The binder covered a largely hydrophobic patch on a polyketide cyclase from Bacillales, where leucine and tryptophan side chains from a helical segment and nearby loops were bordered by basic residues.

Target sequence: MKEIISYTGIIEKPYEEVVSYLSTMPIGRITASHLPLLLTGASGSGGTLQVKGGPQLFTIYTGDEAAAIRVAYMDIDAANGHFTVFGGWWYRNDYELKPHAKGCQIRYSIGNAASPLSSWLVPLLKDYRGYKNEKRTGRMMRAFDDWVAVLGVRLHCKAYRY

Starting binder, a three-helix minibinder of 69 residues: NEDEELKEFKDAFEEMLEEAKKSSADEIEDGIDALKAMLKNNTDLSKEQRESAEEFLKKLEEESEKKSQ

A model of the two together, with the target as the first chain:
Amino acid sequence: MKEIISYTGIIEKPYEEVVSYLSTMPIGRITASHLPLLLTGASGSGGTLQVKGGPQLFTIYTGDEAAAIRVAYMDIDAANGHFTVFGGWWYRNDYELKPHAKGCQIRYSIGNAASPLSSWLVPLLKDYRGYKNEKRTGRMMRAFDDWVAVLGVRLHCKAYRY
Amino acid sequence: NEDEELKEFKDAFEEMLEEAKKSSADEIEDGIDALKAMLKNNTDLSKEQRESAEEFLKKLEEESEKKSQ
Repeated sequence: MKEIISYTGIIEKPYEEVVSYLSTMPIGRITASHLPLLLTGASGSGGTLQVKGGPQLFTIYTGDEAAAIRVAYMDIDAANGHFTVFGGWWYRNDYELKPHAKGCQIRYSIGNAASPLSSWLVPLLKDYRGYKNEKRTGRMMRAFDDWVAVLGVRLHCKAYRY
Repeated sequence: NEDEELKEFKDAFEEMLEEAKKSSADEIEDGIDALKAMLKNNTDLSKEQRESAEEFLKKLEEESEKKSQ
């Protein structure tokens, strides 16, 4: 995988508590705010989502069963503190957790996981270019900051980008 | 910059073709599927970009056919 952007956050709660929280995946019909991980891009509808699968690999669909479209996969590896959101072609988003002196560190990254051949198409995609322009726009940094802030509220602790 | 964007498409396709010459037929078919998905799902493409991609798709299909013989 070729990394495009990354950010690091500190959650002032023990590693095990943060892992436990992020590993609690809802099943069934939910809204995006019920997911523990950030779901961005093509899933930007404010509507209902459908979560299926588990206990480690989940599939996320748009919420109308008559017209459900797969939005993403989520791999919840609680044993290793490693969570992944991916689309199945090129988009891959990793959350890597580890203990930190102030609690728990989360390294958030977005990368290109396409095979060598199809990887050459990825720079042509509008969504990819949006991530490449991140230094100029800051869109994902703000999304990460907002996500970390929500995490701090839900865990009742200080949480911030490092 | 429309001419610059079209050049980016053509440059990417040339690199993909060079990689395809080093790839198995199965890997080329995966690339063909990805290109077809891009063409189907991306309505922002100009006429020239789409035509260039369709020409390139034919080249990939020819390369895959050679590898299957």

Binder helix 1 lay along target Leu117, Trp120, Leu121 and Leu124, while helix 2 met Trp89, Leu121 and Leu125. Binder Glu8 and Asp44 formed salt bridges with target Arg129 and Lys126, respectively.

All complexes were computer models, and all binding outcomes were predicted rather than measured. Each design was made from and compared with the reference, the best binder up to that point. Below, substituted residues belong to the binder and their contact partners to the target.

## Design 1

A37E replaced a helix 2 alanine that had no persistent target contact. It was predicted to strengthen binding greatly and was carried forward. Glu37 rested against target Trp89, suggesting that the longer side chain reached a surface alanine could not. Elsewhere, binder Met38 gained contact with Leu121, while Phe13 lost Leu124 and Glu19 lost Pro116.

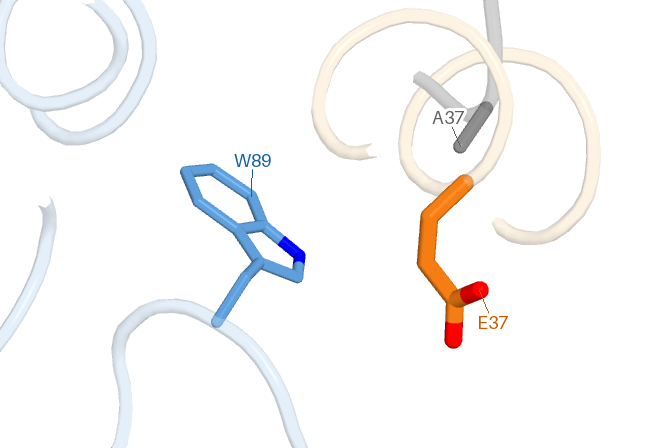
A37E beside target Trp89, with the old side chain in gray, the new one in orange and the target in blue. In every panel, a dashed line is a polar contact in that particular model; the text counts only contacts that most of the models share.

## Design 2

M16E, E19I, E27K and N42I were combined. Met16 had packed against Leu117, Trp120 and Leu121, and Glu19 against Leu117; Glu27 had grazed Leu117, and Asn42 Leu125. The design was predicted to bind far more weakly and could not be placed reliably on the target. A charge at hydrophobic position 16 was a plausible cause, though it was not isolated.

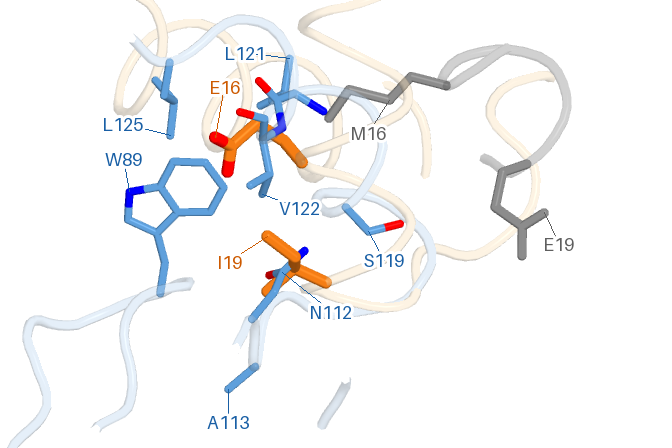
M16E and E19I overlaid on the earlier pose, with target residues including Trp89, Leu121 and Leu125.

## Design 3

This design carried E15Q, M38F, N41E and E51K. Glu15 had contacted Trp120, and Met38 had contacted Leu121 and Leu125, whereas Asn41 and Glu51 lacked stable partners. Together the substitutions were predicted to improve binding, and the design became the reference. Phe38 extended its contacts to Trp89 and Leu124, Glu41 hydrogen-bonded to Trp89, Gln15 stayed on Trp120, and Lys51 remained unengaged. Broader hydrophobic coverage may have helped, but no single substitution could be credited.

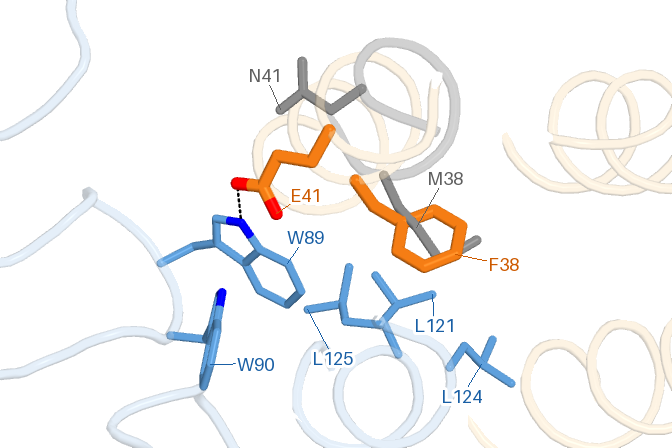
M38F and N41E with target Trp89, Trp90, Leu121, Leu124 and Leu125.

## Design 4

M16L altered the helix 1 methionine lying against Leu117, Trp120 and Leu121. Binding was predicted to weaken sharply, and no dependable binding mode emerged. Because leucine is also hydrophobic, the site probably depended on methionine's flexible, unbranched shape.

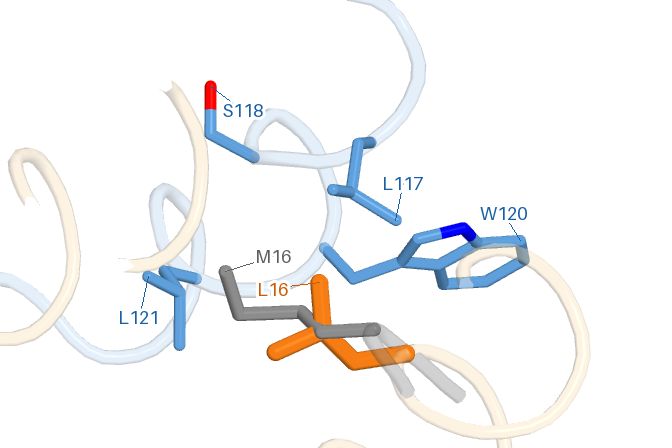
M16L with target Leu117, Ser118, Trp120 and Leu121.

## Design 5

F38M, E41V and L45F were introduced together. Phe38 had spanned Trp89, Leu121, Leu124 and Leu125, Glu41 had hydrogen-bonded to Trp89, and the loop residue Leu45 had no regular contact. The design was predicted to bind more tightly and replaced the reference. Met38 retained Trp89, Leu121 and Leu125, Val41 had no lasting partner, and Phe45 brushed Leu124. These contacts did not readily explain the gain.

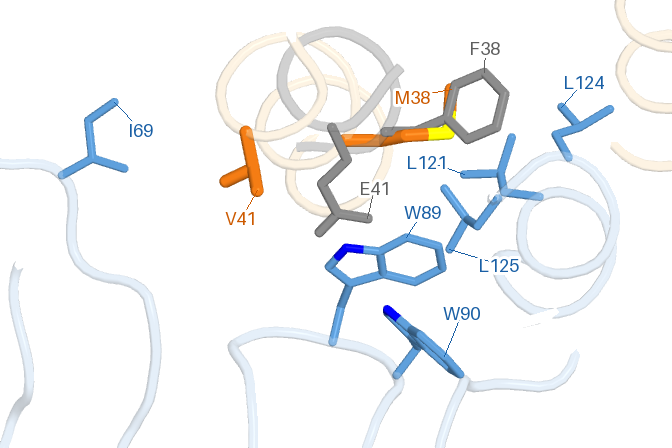
F38M and E41V with target residues including Trp89, Leu121, Leu124 and Leu125.

## Design 6

A12Y enlarged a helix 1 residue that sat against Leu124. It was predicted to impair binding severely. Tyr12 lay on Trp120 and hydrogen-bonded to its backbone, but despite other new contacts along helix 1, binder Glu8 lost its salt bridge to Arg129 and Phe13 exchanged Leu121 for Leu124. The bulky ring may have shifted a helix that alanine allowed to sit close.

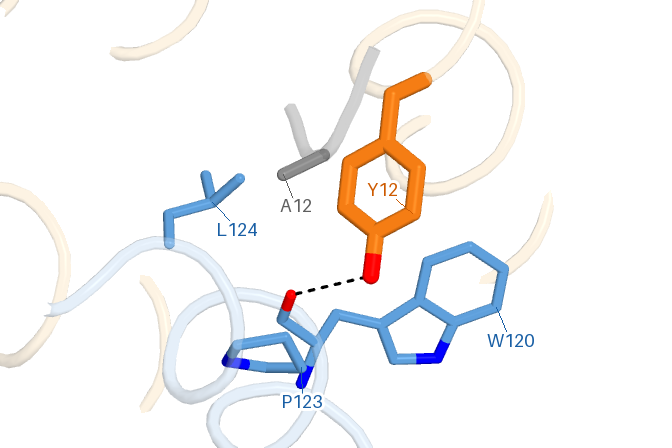
A12Y with target Trp120, Pro123 and Leu124.

## Design 7

V41E restored glutamate at the end of helix 2, where valine had no consistent contact. The substitution was predicted to weaken binding. Glu41 only skimmed Trp89, without its earlier hydrogen bond, and the contacts left the preference for valine unexplained.

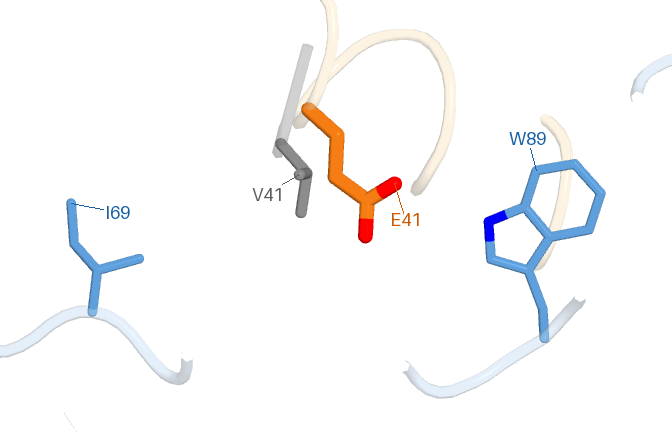
V41E with target Ile69 and Trp89.

## Design 8

F9M, F13H, A20Q and A34T involved both interface helices. Phe9 had contacted Leu124, Phe13 had met Leu121, and Ala34 had rested on Trp89, with Ala20 just reaching Leu117. Much weaker binding was predicted, with no well-defined complex. Added polarity or crowding on the hydrophobic face could have been responsible, but the effects were not separable.

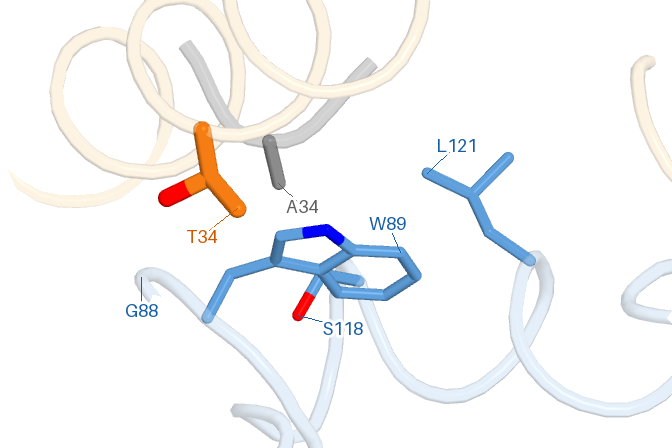
A34T overlaid on the earlier pose, with target Gly88, Trp89, Ser118 and Leu121.

## Design 9

E2D, F13K and M38F replaced the unengaged Glu2, Phe13 on Leu121, and Met38 on Trp89, Leu121 and Leu125. The combination was predicted to impair binding. Phe38 added Leu124, but neither Asp2 nor Lys13 held a target contact. Among other shifts, binder Ala12 moved from Leu124 to Trp120, and Glu37 lost a salt bridge that it made with Arg70 in the reference. Since Phe38 had appeared in an improved design, loss of the Phe13 ring seemed the likelier cause.

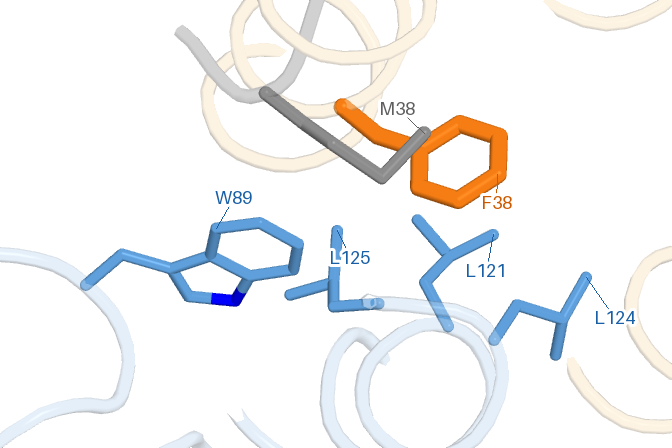
M38F with target Trp89, Leu121, Leu124 and Leu125.

## Design 10

F13K was joined by M16I and S46G. Phe13 and Met16 had shared Leu121, Met16 also touched Leu117, and the loop residue Ser46 had no stable partner. This design was predicted to bind much more weakly, and its placement was uncertain. Altering neighboring hydrophobic residues may have undone the helix 1 packing, although a more flexible loop could also have contributed.

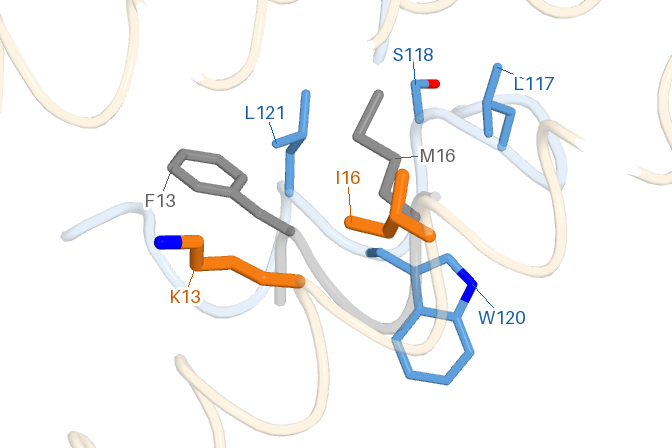
M16I and F13K overlaid on the earlier pose, with target Leu117, Ser118, Trp120 and Leu121.

## Design 11

S68I changed a serine near the end of helix 3 that did not engage the target. Predicted binding was essentially unchanged, and the reference was kept. Ile68 found no partner either, consistent with a position outside the interface.

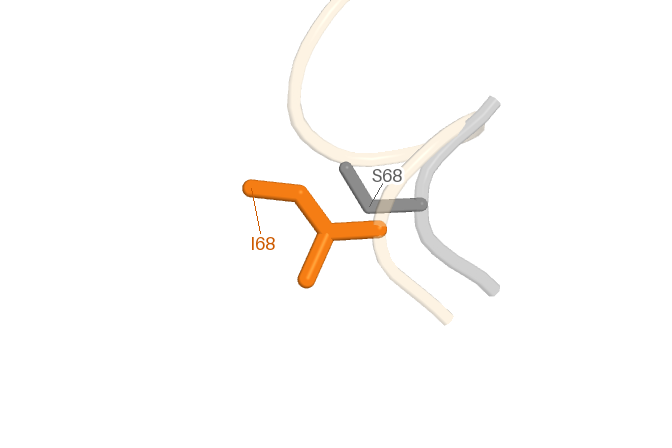
S68I, with no target residue near enough to be shown.

## Design 12

M16I was combined with L39M and V41E. Met16 had contacted Leu117 and Leu121, while Leu39 and Val41 lacked persistent contacts. The substitutions were predicted to weaken binding greatly. Ile16 touched Leu117, Trp120 and Leu121, Glu41 hydrogen-bonded to Trp89, Met39 stayed unengaged, and binder Glu19 moved from Leu117 to Trp120. The contacts alone did not account for so large a loss.

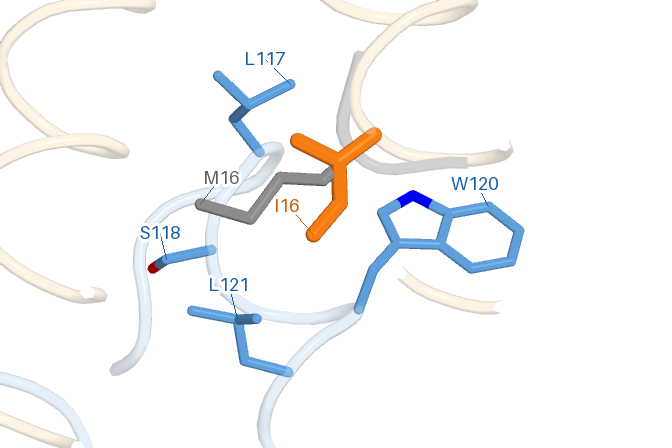
M16I with target Leu117, Ser118, Trp120 and Leu121.

## Design 13

F9V shortened a helix 1 side chain that lay against Leu124. The design was predicted to bind more weakly. Val9 scarcely reached Leu124, and binder Met38 lost Trp89, suggesting that valine was too small to fill the space left by the ring.

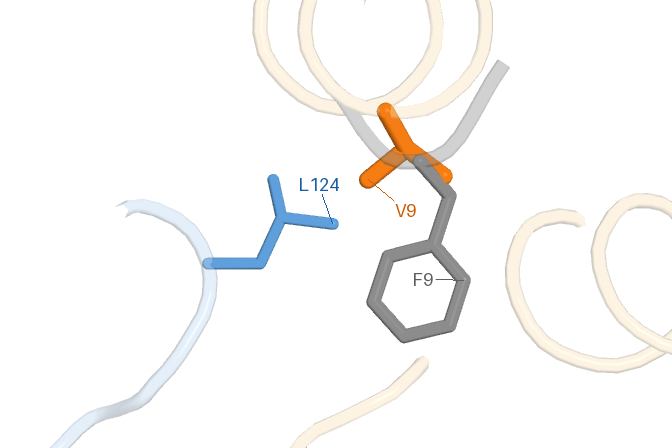
F9V with target Leu124.

## Design 14

E8D, F9M, Q15T and E37M were made together. Glu8 had paired with Arg129, Phe9 had contacted Leu124, and Gln15 had touched Trp120. Glu37 had formed a salt bridge with Arg70, hydrogen-bonded to the Gly88 backbone and leaned on Trp89. The set was predicted to impair binding substantially. Met9 and Thr15 kept their partners, but Asp8 and Met37 had none. Loss of the polar interactions was a likely cause, as aspartate has less reach and methionine no charge.

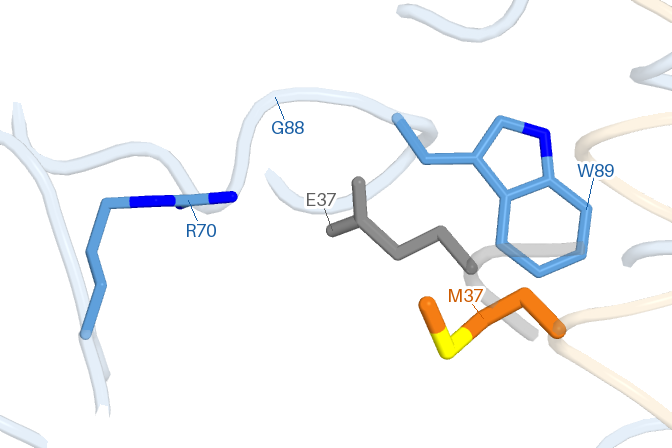
E37M with target Arg70, Gly88 and Trp89.

## Design 15

F9V, I32V and V41E replaced Phe9, which contacted Leu124, and two helix 2 residues without regular partners. Binding was predicted to weaken. Val9 and Glu41 made only glancing contact with Leu124 and Lys126, respectively. Binder Glu19 gained Pro116 and Phe45 settled onto Leu124, but Glu37 lost Arg70 and Met38 lost Trp89. The outcome agreed with those of F9V and V41E alone, leaving the effect of I32V unresolved.

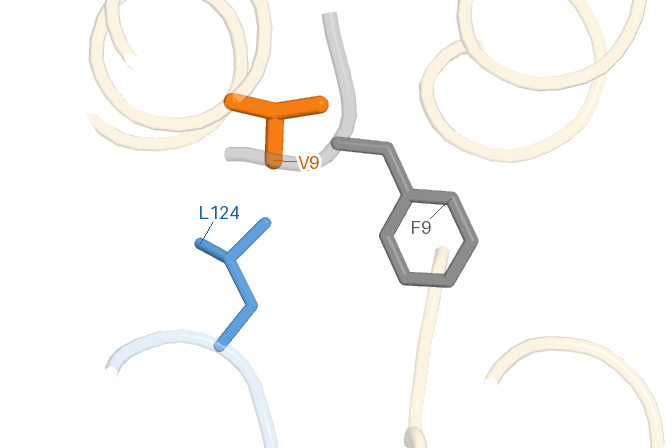
F9V beside target Leu124.

## Design 16

G31Q added a side chain in helix 2 where glycine lightly touched Leu117. It was predicted to weaken binding drastically, and the binder had no reliable position. Glutamine probably did not fit where the helix passed close to the target.

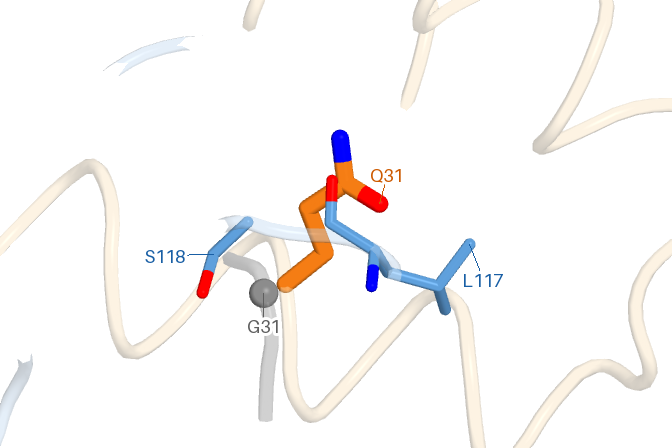
G31Q with target Leu117 and Ser118.

## Design 17

M16I alone replaced the methionine on Leu117 and Leu121. The design was predicted to bind far more weakly. Ile16 kept those partners and added Trp120, while binder Met38 lost Trp89. As with leucine, a branched side chain may have seated poorly here. This substitution could by itself have accounted for the losses in designs 10 and 12.

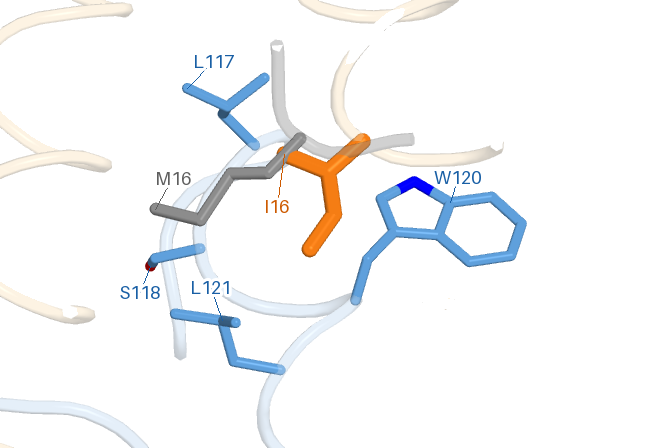
M16I among target Leu117, Ser118, Trp120 and Leu121.

## Design 18

F9L, E27Y, L35R and N42A were combined. Phe9 had packed against Leu124 and Leu35 against Leu121, while Glu27 and Asn42 had marginal contact with Leu117 and Leu125, respectively. The substitutions were predicted to impair binding greatly, and no trustworthy complex was obtained. A large, charged arginine facing Leu121 was a plausible cause, though it was not tested alone.

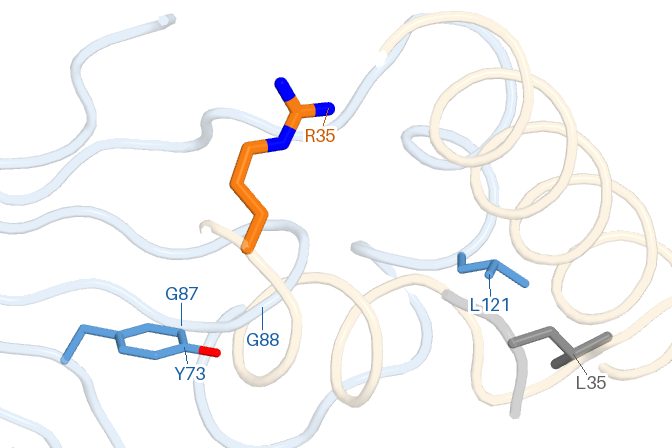
L35R overlaid on the earlier pose, with target Tyr73, Gly87, Gly88 and Leu121.

## Final design and target preferences

Design 5 was the best overall and was predicted to bind far more tightly than the starting binder. It carried E15Q, A37E, N41V, L45F and E51K, with position 38 returned to methionine.

Final sequence: NEDEELKEFKDAFEQMLEEAKKSSADEIEDGIDALKEMLKVNTDFSKEQRKSAEEFLKKLEEESEKKSQ

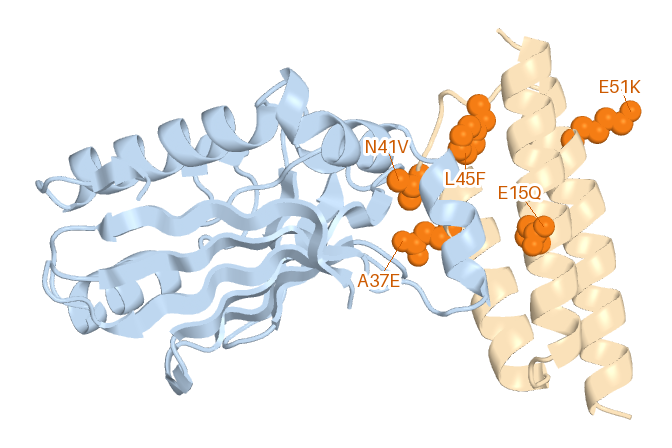
The final complex, with the target in pale blue, the binder in pale orange and side chains differing from the start as orange spheres.

The predictions favored a closely fitted hydrophobic face. Binder Met16 lay on target Leu117 and Leu121, and neither leucine nor isoleucine could replace it. Around it were the large side chains of Phe9 on Leu124, Phe13 and Leu35 on Leu121, and Met38 across Trp89, Leu121 and Leu125. Positions 13, 35 and 38 were varied only in combinations, and phenylalanine also appeared acceptable at 38. Small residues were preferred at binder positions 12 and 31, and valine over glutamate at 41.

At the rim, the models favored acidic side chains that reached the target's basic residues: binder Glu37 to Arg70, Glu8 to Arg129, and the unvaried Asp44 to Lys126. Glu37, which also engaged Gly88 and Trp89, gave the only gain from a single substitution. The predictions argued against branching at position 16, bulk at 12 or 31, a small residue at 9 and, less directly, charge within the hydrophobic face or removal of the rim glutamates.